Side-chain replacements in a minibinder against SarZ

The starting design was an 89-residue helical minibinder, modelled against a largely helical face of SarZ, an HTH-type transcriptional regulator from Lactobacillaceae.

Target sequence: MVEPLRLDDQLCFALYKAQKQFNHFYAKALAPYQLTYPQYISLLSLYEHGTMSVKALGQTLDLDSGTLTPLLKRLEKDDWIVRSRSTEDERRVDVSLTDKALGLRDEIFAHVGSCMELLDMAPEVYAMIRGNVAEVDSQLSKIDDEQLTAMK

Starting design: GLTQEEVEEAIRELFAEFGLEPGDDFEEDAEDFLAGLQNPERSVDSVQELFIILFGTKLAELPSLEVFLRFEDDKAALVEELVDRMRNQ

In silico complex, binder last:
Amino acid sequence: MVEPLRLDDQLCFALYKAQKQFNHFYAKALAPYQLTYPQYISLLSLYEHGTMSVKALGQTLDLDSGTLTPLLKRLEKDDWIVRSRSTEDERRVDVSLTDKALGLRDEIFAHVGSCMELLDMAPEVYAMIRGNVAEVDSQLSKIDDEQLTAMK
Amino acid sequence: GLTQEEVEEAIRELFAEFGLEPGDDFEEDAEDFLAGLQNPERSVDSVQELFIILFGTKLAELPSLEVFLRFEDDKAALVEELVDRMRNQ
């Protein structure tokens, strides 16, 4: 069995550092709108798909209900969304964008887009890196917890 | 276990270390955070994400990347401690 790689050669350390940098980046970029990154990607999903059920939104964002419920409560309090019970299925709660959210879409997209341009990364390089990161996520998702704790 | 007052105090102490004041909805947000701590099926990482959802807008007030990174490390350690205290009592 080979040793772990040196720290600066480890993929996981690179991702750890990059994630902290993105947390800072989005905290600053979204400050004019008083949104956190999870709130922002929730709005992005709604801009793309229109009205969605809470269940569909959670599946799209890979968020459980314990995380999504307080997120949506805050977005509704700040008038970004409205939650409404479906007339067709009482168990389904739908999330819709408000007039505020719809009115701010182009401004938010332009502002965040301009912040993203500061990365100075060619579109094809960005797409390649995103694809490699998605592959890492895919490979990690295949590993069961018991495989990680099994004694050999 | 942990009370809401203990959770609020811990978060206030973290914020004070970095010169932050809690937001207008702090007591309600702390209640939602405590519920996350109390759920044994939630991973530590899931509770970390809940912290950002509830309190993360205040992090924009931190003055630099260096201070932001120090906050993130201290916040991560605090959340791990709170989860441990809630689940290993």

All structures and outcomes here were computed, with each verdict resting on a predicted interface and none on an experiment.

On one side, the binder's loop residue Asp25 and its helix 2 residues Glu28, Asp29 and Asp32 formed salt bridges with target Lys73, Arg74 and Lys77. In the middle, binder helix 3 laid Leu50, Ile53 and Thr57 across a surface that included target Leu35, Pro38, Pro70 and Leu71, while binder Arg42 reached from a loop to target Gly66 and Thr67. On the other side, binder helix 4 rested on the target helix running from Lys20 through Ala27.

The first mutant, p.Asp25Trp + p.Leu69Tyr, was predicted to be severely damaging. Binder Asp25 had paired with target Lys77, and Leu69 had leaned on target Lys20; with both replaced, the binder could not be placed reliably. Loss of the charge pair and added aromatic bulk were both plausible causes, and could not be separated.

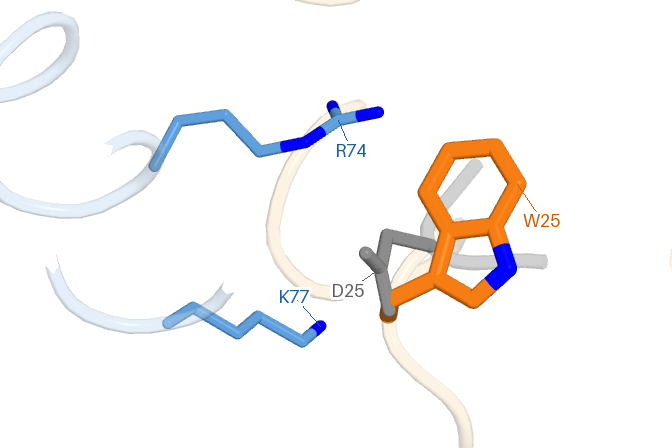
The p.Asp25Trp replacement beside target Arg74 and Lys77, with the old side chain in gray, the new one in orange and target residues in blue. Throughout, dashed lines are the polar contacts of just the one model drawn; the description keeps to bonds found in a majority of the models.

With p.Phe68Lys, computed binding went down sharply. The ring on helix 4 had covered target Asn23, His24 and Ala27, and the lysine mutant had no convincing docked position. A flexible, charged chain was probably a poor substitute for that broad nonpolar face.

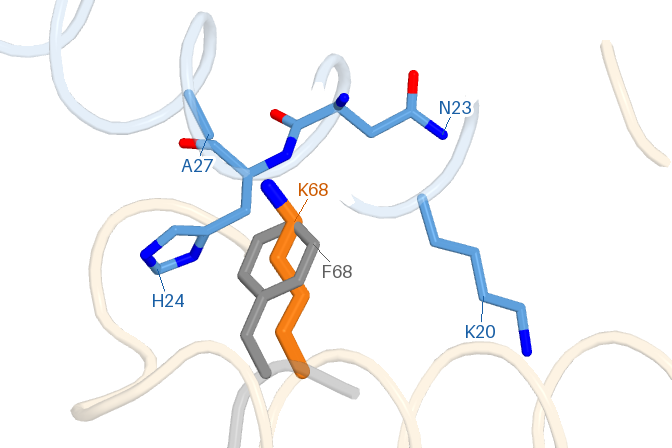
The p.Phe68Lys replacement with target Lys20, Asn23, His24 and Ala27.

The p.Asp24Pro mutant was superior by the score and became the incumbent. Neither side chain kept a steady contact with SarZ, so direct contacts did not explain the gain. Proline may have stiffened the binder loop carrying Asp25.

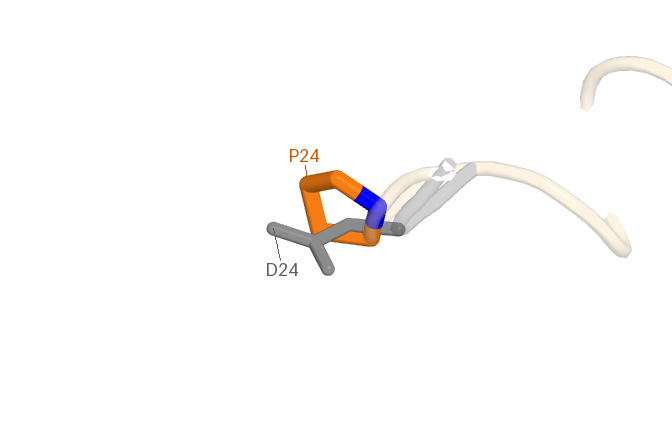
The p.Asp24Pro replacement, with no target residue near enough to draw.

Against this incumbent, p.Leu50Phe + p.Leu54Met + p.Leu69Phe was far inferior by the score. Binder Phe50 kept the packing on target Pro70 and added Thr67, while Phe69 extended from target Lys20 to Gln21. Binder position 54 exchanged a backbone hydrogen bond to target Arg74 for packing on Pro70. Wider contact was evidently no guarantee of fit; crowding around Pro70 was possible, though no replacement was isolated.

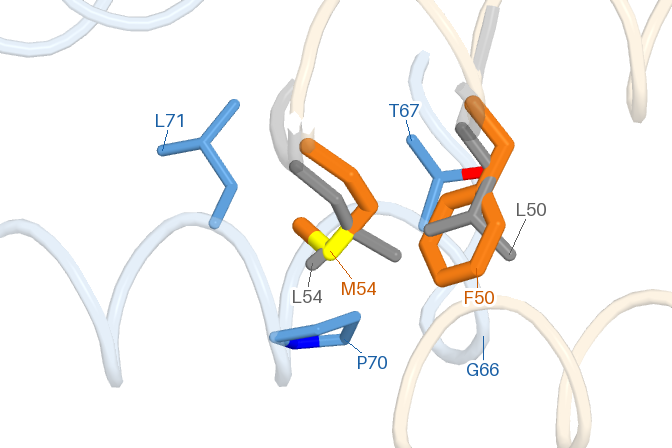
The p.Leu50Phe + p.Leu54Met replacements with target Gly66, Thr67, Pro70 and Leu71.

The charge reversal p.Arg42Glu sent computed binding steeply down. Arginine had rested on target Gly66 and hydrogen-bonded to its backbone and to Thr67, whereas glutamate left the complex uncertain. Besides losing those bonds, the mutant brought an acid near target Asp64, which may have repelled it.

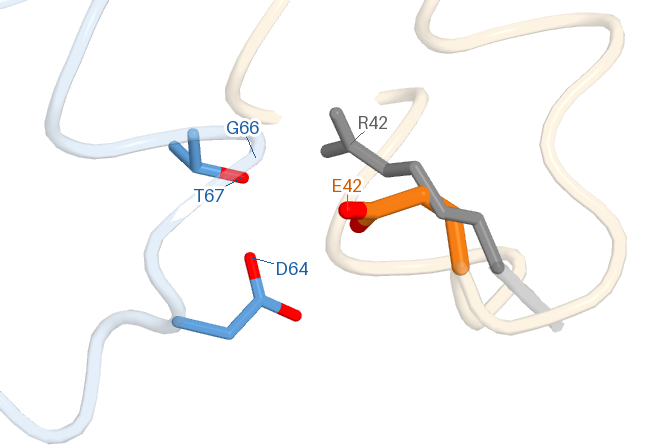
The p.Arg42Glu replacement with target Asp64, Gly66 and Thr67.

The loop replacement p.Leu62Gly was predicted to be highly damaging. Binder Leu62 had hydrogen-bonded to target Lys28 through its backbone, which glycine could also do in principle, yet no dependable arrangement emerged. The leucine side chain may have held the loop between helices 3 and 4 in shape.

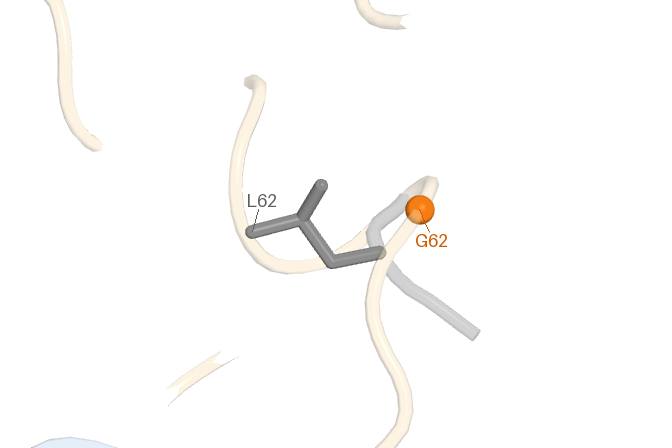
The p.Leu62Gly replacement, with no target residue within drawing distance.

For p.Arg42Pro + p.Leu65Val + p.Phe68Tyr, computed binding went down. Binder Pro42 gave up the contacts with target Gly66 and Thr67, Val65 touched target Gln21 as well as His24, and Tyr68 kept target Asn23 and His24 but lost Ala27. Elsewhere, binder Glu28 stopped packing against target Lys73, and Leu54 lost its backbone bond to target Arg74. That suggested a broader shift, which could not be assigned to any one replacement.

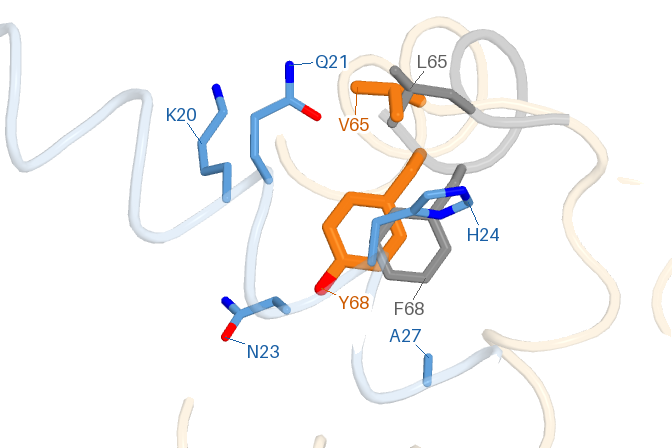
The p.Leu65Val + p.Phe68Tyr replacements with target Lys20, Gln21, Asn23, His24 and Ala27.

The p.Asp29Asn mutant was markedly inferior by the score. Binder Asp29 had formed a salt bridge with target Arg74, and with the amide the docking became doubtful. Since asparagine is nearly the same size, the negative charge was probably what mattered.

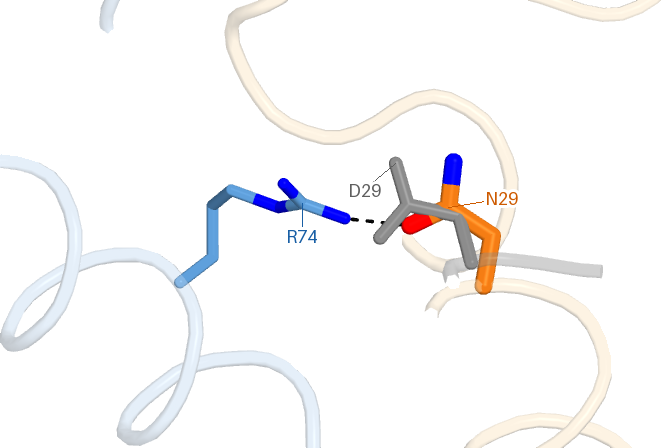
The p.Asp29Asn replacement with target Arg74.

On helix 3, p.Ala60Ile was predicted to be damaging. Isoleucine retained both the backbone hydrogen bond to target Lys28 and the packing against Ala31, but binder Thr57 lost touch with target Gln34. The branched side chain may have wedged this end of the helix outward.

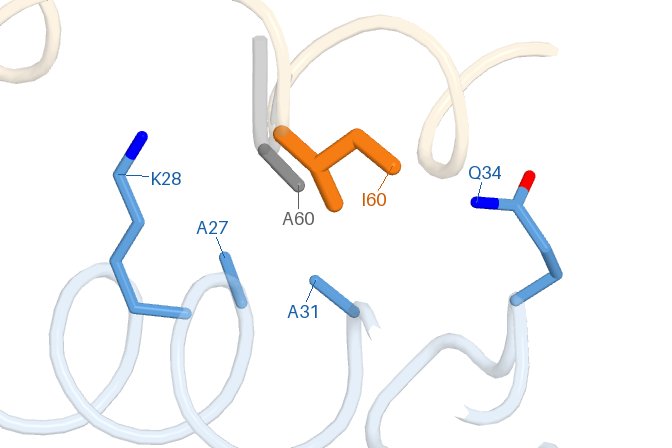
The p.Ala60Ile replacement with target Ala27, Lys28, Ala31 and Gln34.

With p.Ile52Met, computed binding went far down. Binder Ile52 had only grazed target Thr36, yet the mutant had no well-defined position on SarZ. So slight a contact did not account for the loss; isoleucine may instead have supported the binder's own packing.

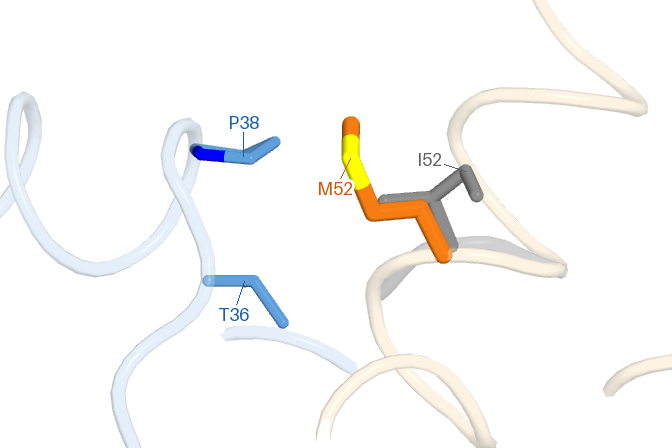
The p.Ile52Met replacement with target Thr36 and Pro38.

The pair p.Asp29Tyr + p.Ala60Phe was predicted to be strongly damaging. It removed the acid facing target Arg74 and put a ring where alanine had sat against target Ala31, and no trustworthy complex resulted. This agreed with the single replacements at both positions, though each one's share was unknown.

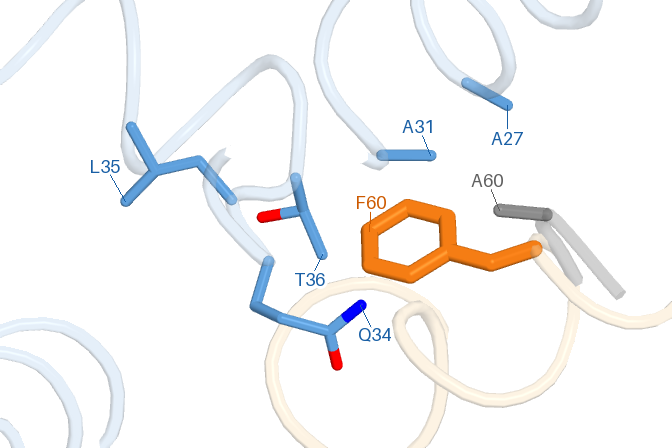
The p.Ala60Phe replacement with target Ala27, Ala31, Gln34, Leu35 and Thr36.

Next, p.Glu28Gln + p.Ile52Lys + p.Leu65Ala was greatly inferior by the score. In the incumbent, Glu28 had paired with target Lys73 and Lys77, Ile52 had brushed target Thr36, and Leu65 had lain against target His24. The mutant's placement was too uncertain to read new contacts. A neutralized acid, a charge at a nonpolar position and a shortened packing group could each have contributed.

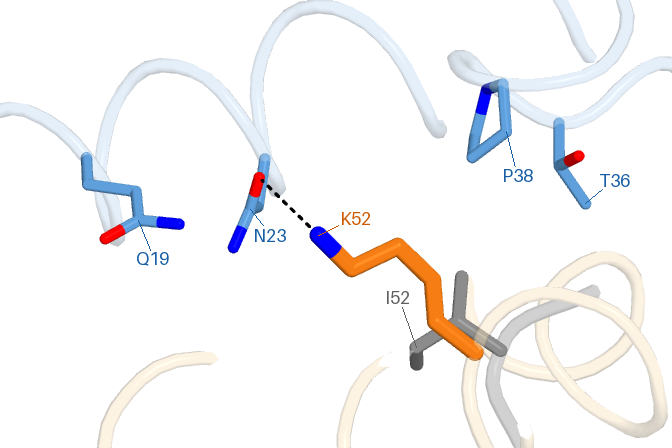
The p.Ile52Lys replacement with target Gln19, Asn23, Thr36 and Pro38.

The pair p.Arg42His + p.Leu65Lys was predicted to be advantageous and joined Pro24 in the incumbent. Binder His42 still rested on target Gly66, but hydrogen-bonded to Asp64 in place of Gly66 and Thr67. Binder Lys65 kept the packing on target His24 and added a hydrogen bond to Gln21, as suits a hydrocarbon stem with a polar tip. Binder Glu72 also came against target Asn23, while Ile53 lost target Thr67. Either replacement, or both, could have supplied the gain.

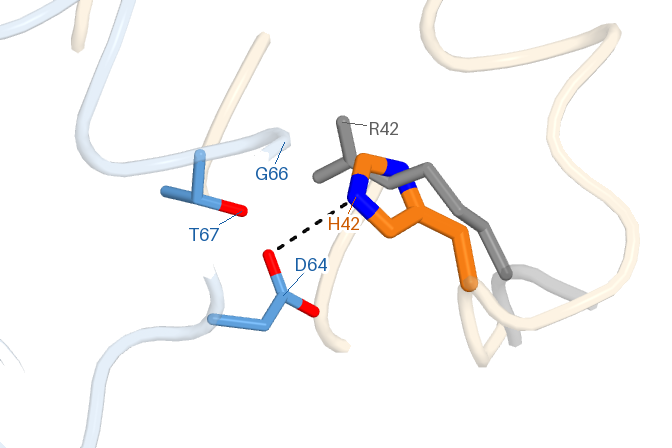
The p.Arg42His replacement with target Asp64, Gly66 and Thr67.

When p.Asp32Ala was made on that background, computed binding went down. The aspartate had bridged target Lys73 and Arg74, whereas alanine made no lasting contact, and binder Ile52 also slipped off target Thr36. This basic patch again appeared to favor an acidic partner.

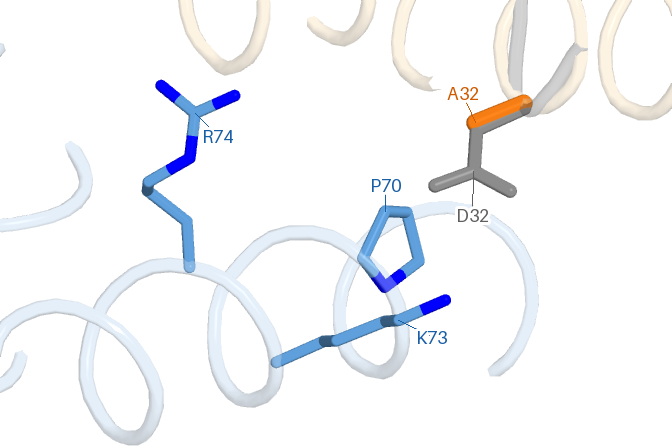
The p.Asp32Ala replacement with target Pro70, Lys73 and Arg74.

With p.His42Ala + p.Leu69Phe + p.Met86Gln, computed binding went up, and the mutant became the incumbent. Binder Ala42 let go of target Asp64 and Gly66, Phe69 covered target Gln21 as well as Lys20, and position 86 had no steady contact before or after. Binder Ile53 regained target Thr67, while Asp73 lost its salt bridge to target Lys20. The ring's broader packing may have helped, but its effect was not isolated. The result did suggest that contacts from position 42 were dispensable here, and that the earlier loss with Phe69 owed more to the accompanying helix 3 replacements.

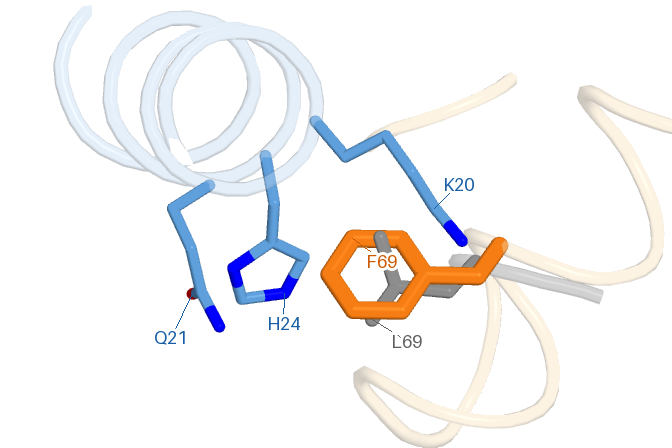
The p.Leu69Phe replacement with target Lys20, Gln21 and His24.

That mutant was the best design overall, far superior to the start by the score and with a confidently predicted interface. Relative to the start, it carried p.Asp24Pro + p.Arg42Ala + p.Leu65Lys + p.Leu69Phe + p.Met86Gln.

Final design: GLTQEEVEEAIRELFAEFGLEPGPDFEEDAEDFLAGLQNPEASVDSVQELFIILFGTKLAELPSKEVFFRFEDDKAALVEELVDRQRNQ

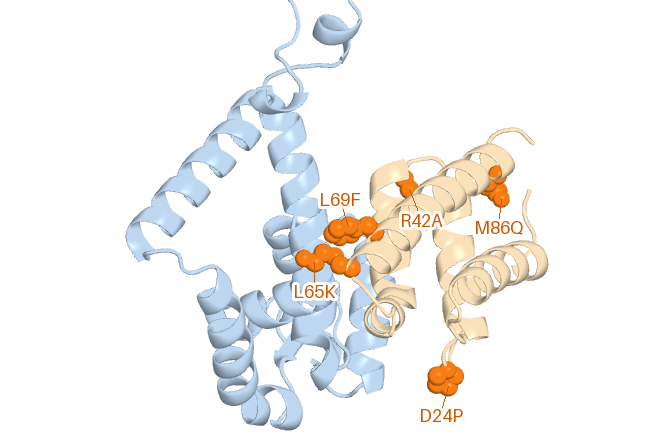
The whole final complex, with the target in pale blue, the binder in pale orange and side chains that differ from the start as orange spheres.

Taken together, the predictions favored acids at binder positions 25, 28, 29 and 32, facing target Lys73, Arg74 and Lys77, with the cleanest evidence at 29 and 32. In the middle they favored retaining binder Leu50, Ile53, Leu54 and Thr57 over the surface around target Leu35, Pro38 and Pro70, although 53 and 57 were never varied, and a small residue at 60. Against target Lys20 to Ala27, the preferred binder offered Phe68, with Lys65 and Glu72 combining packing and hydrogen bonding, and Phe69 alongside. Proline suited loop position 24, and position 42 could be histidine or alanine in the combinations tried. The predictions argued against neutralizing the binder's acidic patch, and against glutamate at 42, replacing Ile52, bulk at 60, glycine at 62 and lysine at 68.